# Designing a minibinder against an Armatimonadota bifunctional nuclease family protein

How does a small protein grip a surface where greasy side chains sit right beside charged ones? This site on a bifunctional nuclease family protein from an Armatimonadota bacterium mixes phenylalanines and methionines with glutamates, aspartate and arginines. Covering nonpolar groups generally pays, while stripping water from an unpartnered charge costs energy.

Target sequence: MPFEDENLFEPEEPEERAPERAEELEKRPDRGEVRTREVKVMGIFVEEDVTQNFFVLLRDHRDRQLPILIGAFEASSIAMALQGERPTRPMTHDLLKNVIERLGAKIDSLTIDDLWHETYYAKLALQVNDGLIDIDTRPSDGIAIAVRAGAPIYVAESVLEEAEKRRDGDTETEER

Starting binder, 64 residues: MRRFDRYYLFTSGGALKALFEYLYYMVNADDDDDEEKKEEAEENFLEKAREATEEFEEEEEKKR

The two are predicted to dock like this:
């Protein structure tokens, strides 16, 4: 358990925050061979009793579901992109996509590749000439950009398995 | 999340517009009148989201 003590004092972070400690992310256990599964964005949900709790729901081909807690503005951005709605004002994610593309990069994919202390981590892959570069991003921002670009979204198998355990009657999912 | 009976989908056009109105007051409410409008916008948003959820659930059932 080489990394468990590292995070005893780390506060719980929102799932959509960009990683603040790139060096420490590099110290997290590498799975060696990371297998991913393509997911579909099923929609944006709001919790009935807490209207500030917004979730993006992802689903793979096996109907495994991954809900990710996101902010209201990021949720509205993703929802707008899913509907094809164009706002009267440009959104930040439209601007980001435009800047990326105007600088000559292509948005290749988003990968949600880790779940660490209740926080999901993601990488936005950009194709620049003949190479790929990864940009660390919150899943919410990455999803908002990927949907606008028509880019595929992937989730690491380990992340899907962890989410499935929590849903299948893990004690964390049974608040009785 | 094991269940979606406490969660409402809001990707429909009507729900999205209602969300933007609610977000406006959530950021800008300064007085009692604005707070009343925020509450009304929230209620409208949830109603639209509930309607969208019913449509989503119907479509999911038809896939079977």
């Amino acid at each position: 358990m080489p990394f468990e003590d590292e995070n005893l004092f780390e506060p719980e972070e929102p799932e959509e925050r960009a990683p603040e400690r790139a060096e420490e992310l590099e110290k997290r256990p590498d799975r060696g061979e990371v297998r991913t599964r393509e997911v579909k964005v099923m929609g944006i949900f709001v919790e009935e009793d807490v209207t500030q709790n917004f979730f993006v729901l992802l689903r793979d081909h096996r109907d495994r579901q991954l809900p990710i807690l996101i902010g209201a503005f990021e949720a509205s951005s993703i929802a707008m992109a899913l509907q094809g709605e164009r706002p009267t004002r440009p959104m930040t994610h439209d601007l980001l996509k435009n800047v990326i593309e105007r600088l000559g990069a292509k948005i290749d994919s988003l990968t949600i590749d880790d779940l660490w202390h209740e926080t999901y981590y993601a990488k936005l892959a950009l194709q620049v000439n003949d190479g790929l570069i990864d940009i660390d991003t919150r899943p919410s921002d990455g999803i908002a950009i990927a949907v606008r670009a028509g880019a595929p979204i992937y989730v690491a198998e380990s992340v899907l398995e962890e989410a499935e355990k929590r849903r299948d009657g893990d004690t964390e999912t049974e608040e009785r | 999340m094991r269940r979606f009976d406490r969660y409402y989908l809001f990707t429909s056009g009507g729900a999205l517009k209602a969300l933007f109105e609610y977000l406006y007051y959530m950021v800008n409410a300064d007085d009692d009148d604005d707070e009343e409008k925020k509450e009304e916008a929230e209620e409208n948003f949830l109603e639209k989201a509930r309607e969208a959820t019913e449509e989503f659930e119907e479509e999911e059932e038809k896939k079977r």

All structures and binding outcomes here are computer predictions, not measurements. Each round mutates the current lead, meaning the best binder so far, and is compared with it. Mutations carry forward only when a variant takes the lead.

## The binder's strand and its surroundings

Round 1 tries Arg6Glu/Phe45Tyr, in the binder's opening loop and second helix. The starting design has no reliable docked position, so neither old residue has assignable contacts. Here the pair lowers predicted binding. The variant, with a reversed charge and an added hydroxyl, cannot be placed either, leaving the drop unexplained.

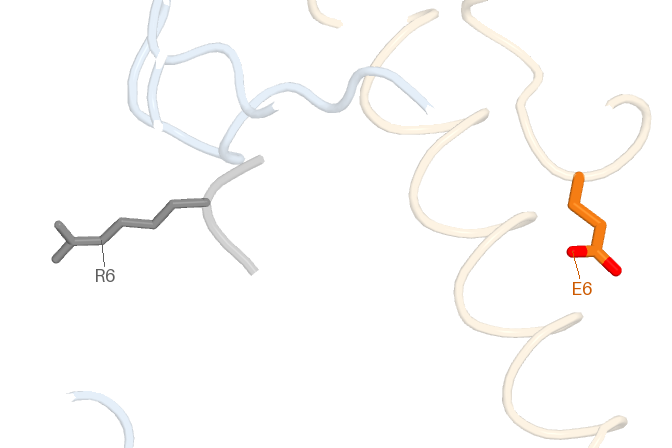
Arg6Glu with the old binder overlaid on the new pose, old side chain gray and new orange; target residues, blue in other close-ups, are too distant to appear. Dashes in these pictures mark polar contacts in a single prediction; the text goes by what most predictions agree on, which may be fewer bonds.

Round 2 makes Phe10Tyr/Glu60Gln, in the binder's strand and second helix, again without known starting contacts. The computed verdict is detrimental. No trustworthy complex emerges to show why.

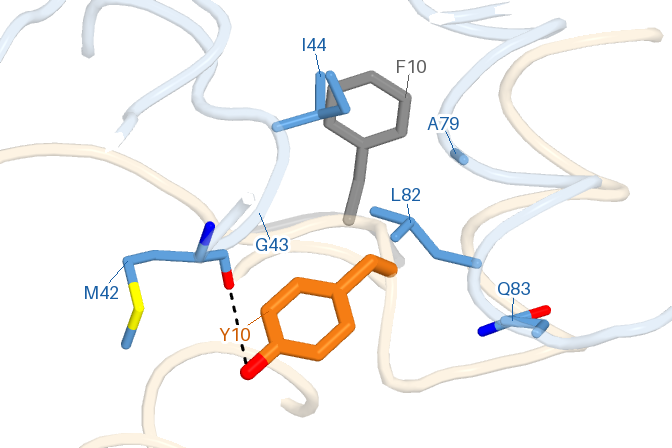
Phe10Tyr, overlaid on the new pose near target Met42, Ile44 and Gln83.

Round 3 brings Thr11Ile/Ser12Gly to the loop after the strand, replacing two small polar residues with no established partners. Engagement with the target likely intensifies, and by a large margin, so this becomes the current lead. The binder now has a defined position. Its Ile11 lies against target Ile44, Phe45 and Phe54, makes a backbone-to-backbone hydrogen bond with Ile44, and bonds through its backbone to target Gln83, which Gly12 only grazes. Isoleucine plausibly suits this nonpolar patch better than threonine, while glycine may ease the turn; their contributions cannot be separated.

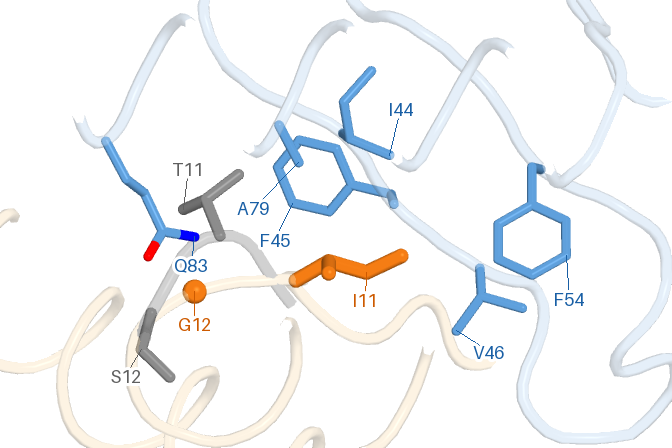
Thr11Ile/Ser12Gly, overlaid on the new pose among target Ile44, Phe45, Phe54 and Gln83.

Round 4 tests Tyr8Arg/Leu9Tyr in the strand. Binder Tyr8 rests on target Phe45, Glu47 and Phe55, while Leu9 pairs its backbone with target Val46 and touches Glu48. Flag on this pair: a large predicted affinity loss. Reliable docking disappears. Arginine may suit the aromatic patch poorly, tyrosine may not fit at position 9, or both.

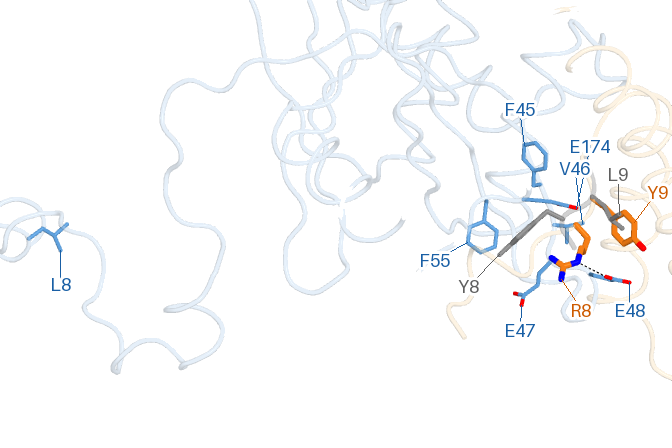
Tyr8Arg/Leu9Tyr near target Phe45, Val46, Glu47, Glu48 and Phe55.

## Helix contacts and charged edges

Round 5 introduces Leu19Phe/Leu46Ile. Leu19, in the binder's first helix, contacts target Phe54 and Ser76; Leu46, in the second, meets target Thr51. Here the mutations sharply lower predicted binding, and the binder can no longer be placed with confidence. Crowding by the ring or a helix disturbed by the branched isoleucine could be responsible.

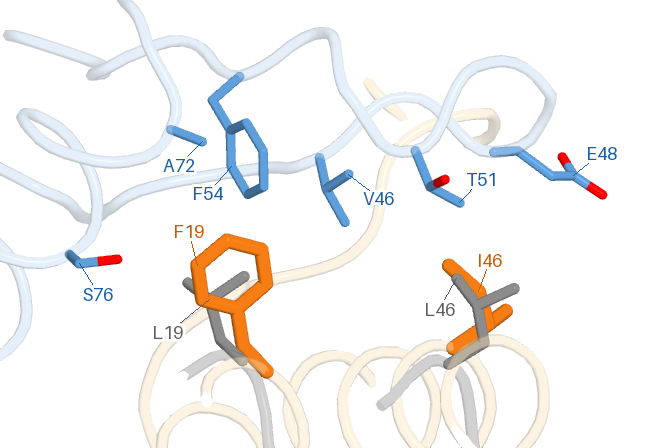
Leu19Phe/Leu46Ile with target Thr51, Phe54 and Ser76.

Round 6 tries Tyr7Arg/Lys63Arg. Binder loop residue Tyr7 shares a backbone hydrogen bond with target Glu48, and Lys63, at the end of the second helix, has no lasting partner. The computed verdict is beneficial, and the variant takes the lead. Arg7 keeps the backbone bond and adds packing against Glu48. Arg63 forms a salt bridge with target Asp63, despite sitting near the like-charged target Arg59, and binder Arg6 gains a bridge to target Glu47. Better charge pairing probably helps, though neither mutation is tested alone.

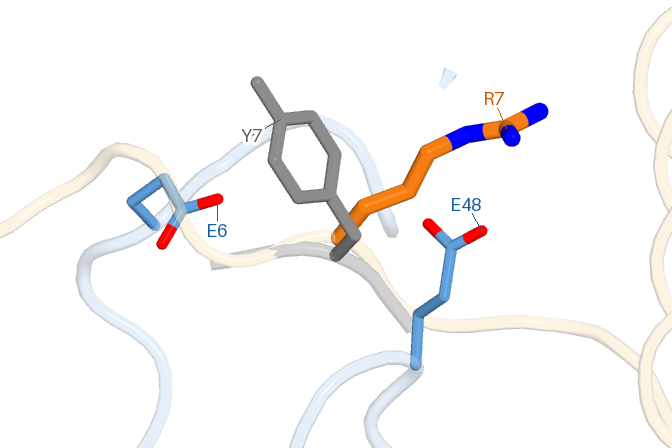
Tyr7Arg beside target Glu6 and Glu48.

## The paired strands and flanking loops

Round 7 makes Leu9Tyr/Phe10Tyr. Binder Leu9 contacts target Val46 and Glu48, and Phe10 leans on target Phe45. Engagement likely fades markedly. Yet Tyr9 keeps the backbone pairing and adds a hydrogen bond to Glu48, while Tyr10 also reaches target Gly43. Elsewhere, binder Ile11 trades target Phe54 for Val46, and packing on target Ala72 and Thr51 thins. The larger side chains may shift the binder, costing more than the new bond earns.

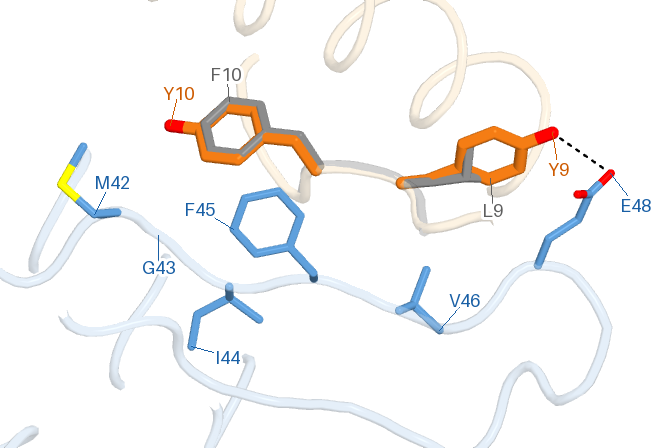
Leu9Tyr/Phe10Tyr along target Gly43, Phe45, Val46 and Glu48.

Round 8 changes two binder loops with Arg3Phe/Gly13Pro. Arg3 merely brushes target Asp170, as Gly13 does target Gln83. Flag on this pair: predicted affinity is about unchanged, so the lead stays. Phe3 settles against target Leu57, Gln65 and Pro67, and Pro13 against Gln83, while binder Phe20 loses target Met91. Extra peripheral contact apparently brings no net benefit.

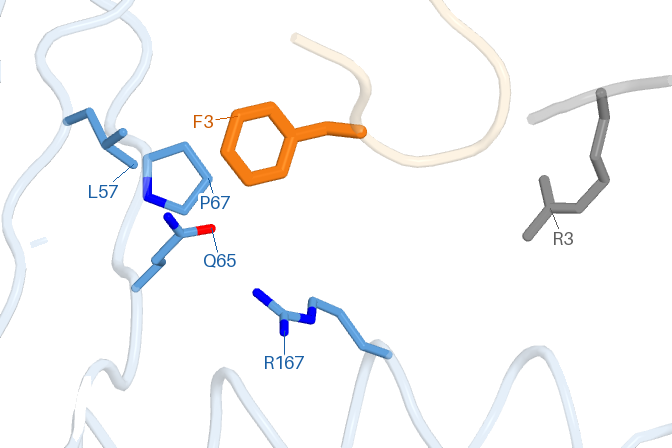
Arg3Phe, overlaid on the new pose near target Leu57, Gln65 and Pro67.

Round 9 tests Phe4Leu/Leu9Phe. Binder loop residue Phe4 has no persistent contact, and Leu9 lies along target Val46 and Glu48. Here the mutations greatly lower modelled binding. Leu4 reaches target Phe45 and Phe9 retains leucine's contacts, but two salt bridges vanish: binder Arg6 to target Glu47, and binder Arg50 to target Glu48. A ring at position 9 may again unsettle the surrounding fit.

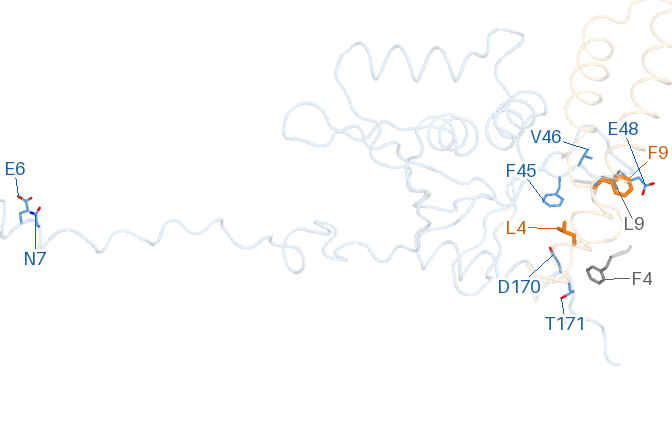
Phe4Leu/Leu9Phe with target Phe45, Val46 and Glu48.

## The helices and the target's aromatic patches

Round 10 introduces Leu23Phe/Glu42Asp, one in each binder helix. Leu23 covers target Ala72 and Phe73, while Glu42 touches and hydrogen-bonds to target Thr51. The computed verdict is detrimental. Phe23 keeps both partners, but Asp42 scarcely reaches Thr51. Binder Tyr22 also loses its bond to Thr51, and Val27 leaves target Phe73. Aspartate may simply be too short.

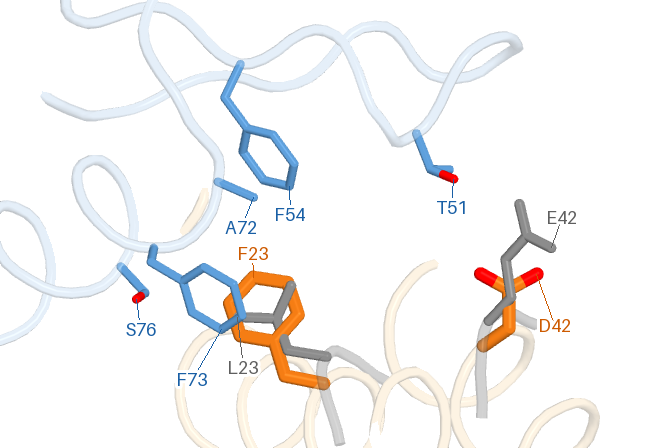
Leu23Phe/Glu42Asp near target Thr51, Ala72 and Phe73.

Round 11 combines Phe10Tyr/Leu46Ile, where the old residues touch target Phe45 and Thr51, respectively. Engagement likely remains steady, and the lead is unchanged. Both replacements keep those contacts. This tolerance points to Leu19Phe and Leu9Tyr as the likelier problems in rounds 5 and 7.

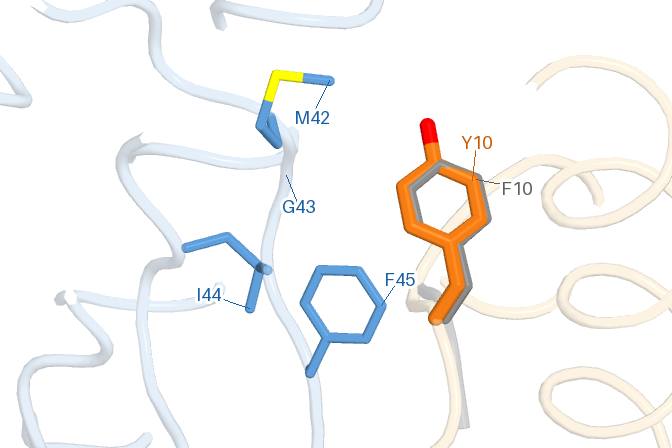
Phe10Tyr beside target Met42, Gly43, Ile44 and Phe45.

Round 12 tries Phe10His/Phe56Tyr, altering rings from the binder's strand and second helix that both rest on target Phe45. Flag on this pair: a possible no-op for predicted affinity, so neither is kept. Both new rings still meet Phe45, suggesting that these positions accept some polarity.

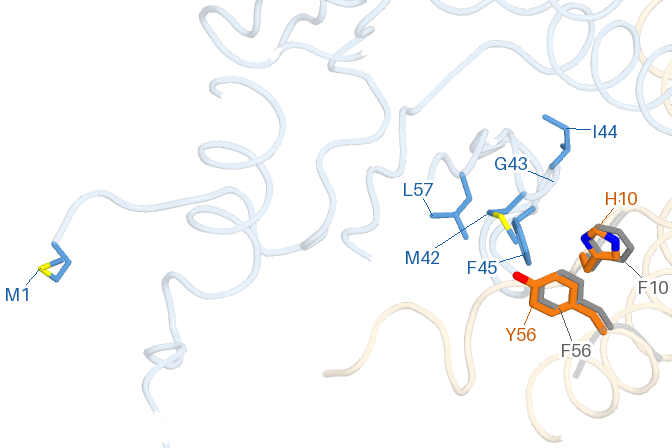
Phe10His/Phe56Tyr around target Met42, Phe45 and Leu57.

Round 13 makes Tyr22Phe/Leu23Phe in the first helix. Binder Tyr22 hydrogen-bonds to target Thr51, and Leu23 sits on target Ala72 and Phe73. Here the pair keeps predicted binding steady, without displacing the lead. Lacking the hydroxyl, Phe22 only skims Thr51, while Phe23 adds target Phe54 and Ser76. The effects may cancel, or both may be minor. Since Phe23 is tolerated here, Glu42Asp becomes the stronger suspect in round 10.

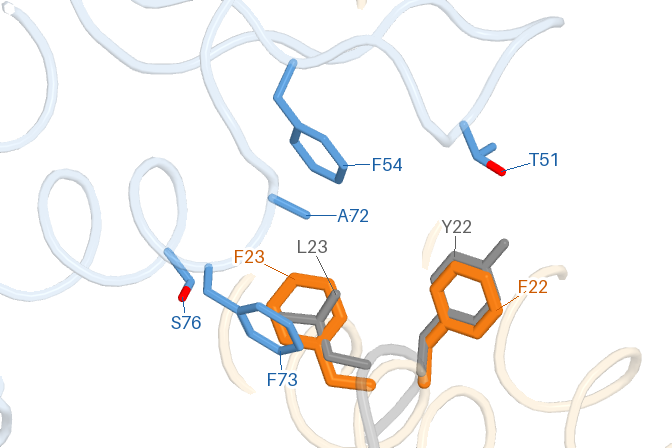
Tyr22Phe/Leu23Phe with target Thr51, Phe54, Ala72, Phe73 and Ser76.

## Around the target's sheet

Round 14 tests Glu42His/Arg63Tyr in the second helix. Binder Glu42 bonds to target Thr51, and Arg63 pairs with target Asp63 near Arg59. The computed verdict is detrimental. His42 preserves both the hydrogen bond and the packing, whereas Tyr63 finds no stable partner. The missing salt bridge is the simplest explanation, although binder Ile11 also slips from target Phe54 to Val46.

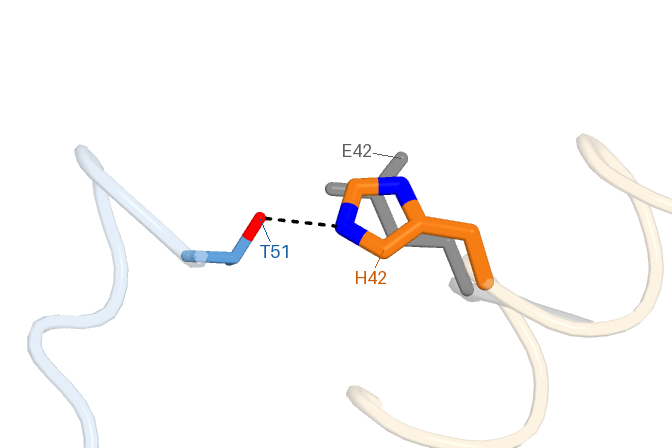
Glu42His next to target Thr51.

Round 15 introduces Arg3Phe/Leu9Ile. Binder Arg3 hardly contacts target Asp170, while Leu9 pairs with target Val46 and touches Glu48. Engagement likely fades steeply. Phe3 meets target Phe45, Leu57 and Pro67, and Ile9 keeps leucine's contacts while adding packing on Val46, but binder Tyr8 loses target Phe45. Arg3Phe appears harmless in round 8, so suspicion falls on Ile9. Isoleucine matches leucine in size, which suggests that shape matters here.

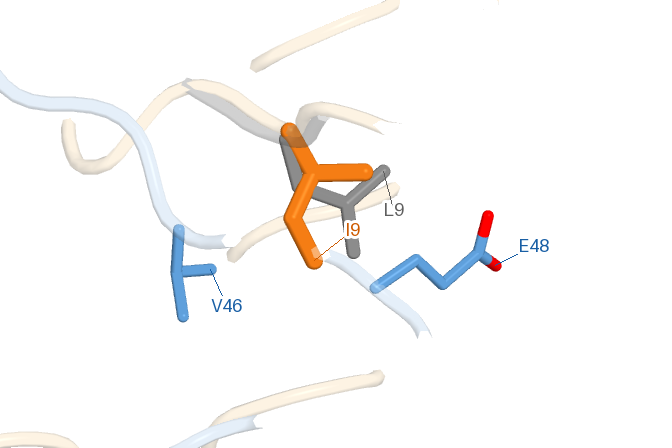
Leu9Ile against target Val46 and Glu48.

Round 16 tries Tyr8Leu/Phe20Leu. Binder Tyr8 lies on target Phe45, Glu47 and Phe55, and Phe20, in the first helix, on target Ser76, Met80 and Met91. Flag on this pair: a predicted affinity gain, making it the current lead. Leu8 retains tyrosine's partners, while Leu20 keeps only Met80. Binder Phe45 now reaches target Phe54, binder Phe56 reaches target Met42, and binder Arg64 bridges to target Asp63, though Tyr22 loses its bond to target Thr51. One or both smaller side chains may let the second helix settle closer.

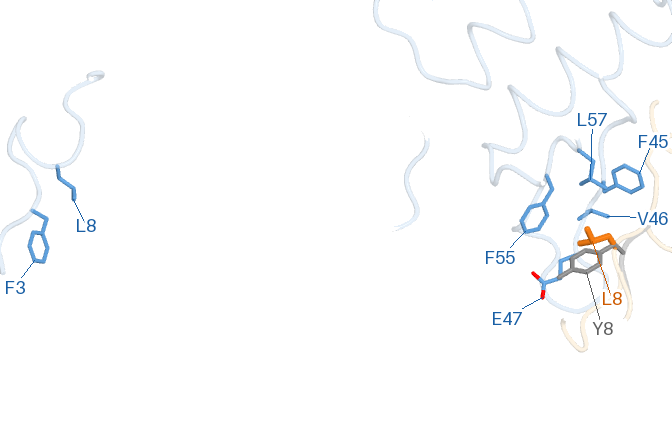
Tyr8Leu among target Phe45, Glu47 and Phe55.

Round 17 makes Arg50Met/Phe56Leu in the second helix. Binder Arg50 forms a salt bridge with target Glu48, and Phe56 covers target Met42 and Phe45. Here the mutations lower predicted binding. Met50 touches Glu48 but cannot pair with its charge, and Leu56 has no consistent contact. The bridges from binder Glu60 to target Arg59 and binder Arg64 to target Asp63 also go, suggesting that this end of the helix loosens.

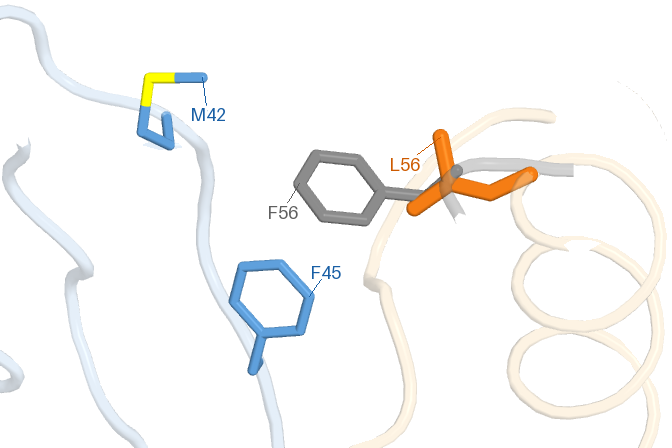
Phe56Leu near target Met42 and Phe45.

Round 18 tests Leu8Trp/Phe45Ala. Binder Leu8 contacts target Phe45, Glu47 and Phe55, while the binder's own Phe45 rests on target Val46 and Phe54. The computed verdict is detrimental. Trp8 adds target Pro67, but Ala45 no longer holds any contact. Binder Ile11, Phe56 and Arg64 lose target Phe54, Met42 and Asp63, respectively. Alanine may leave a gap, and renewed bulk at position 8 may undo the closer fit.

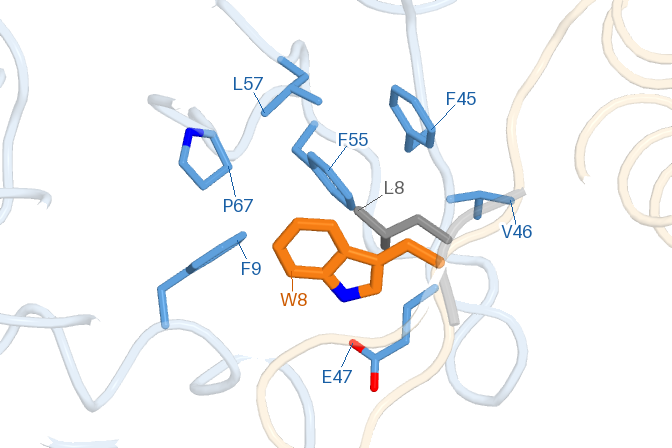
Leu8Trp with target Phe45, Glu47, Phe55 and Pro67.

## The whole interface

The best design is the round 16 lead, predicted to bind far better than the start. It carries Tyr7Arg/Tyr8Leu/Thr11Ile/Ser12Gly/Phe20Leu/Lys63Arg.

Final sequence: MRRFDRRLLFIGGGALKALLEYLYYMVNADDDDDEEKKEEAEENFLEKAREATEEFEEEEEKRR

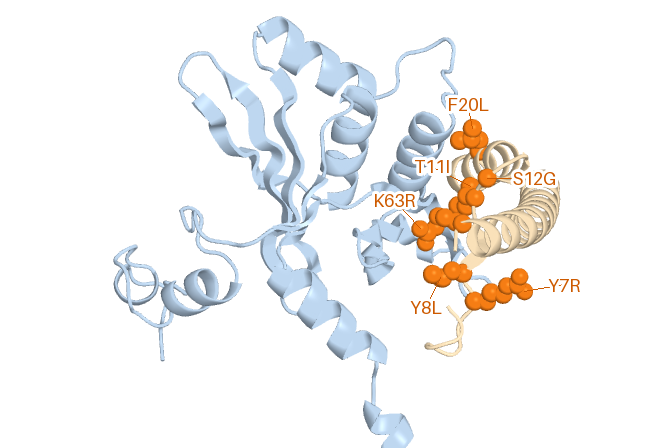
The final complex, with the target pale blue, the binder pale orange and side chains that differ from the start as orange spheres.

The predictions favor a binder that extends the target's sheet, with backbone hydrogen bonds from binder positions 7, 9 and 11 to target Glu48, Val46 and Ile44. Along that stretch, they favor leucines at 8 and 9, and isoleucine at 11 followed by glycine. Position 10 accepts several kinds of ring once the binder is docked.

Around this strand, they favor aliphatic residues at binder positions 16, 19, 20, 23 and 27 against the target helix spanning Ala72 to Gln83, although 23 also tolerates phenylalanine. Aromatic residues at binder 45 and 56 cover the target's sheet, and position 42 appears to need enough reach to bond with target Thr51. At the edges, binder arginines 6, 50, 63 and 64 pair with target Glu47, Glu48 and Asp63, while binder Glu60 meets target Arg59.

Because the mutations come in pairs, individual blame remains an inference. With that caveat, the predictions argue against aromatic or beta-branched residues at binder position 9, extra bulk at 19, shrinking 42, 45 or 56, and removing the positive charge at 50 or 63.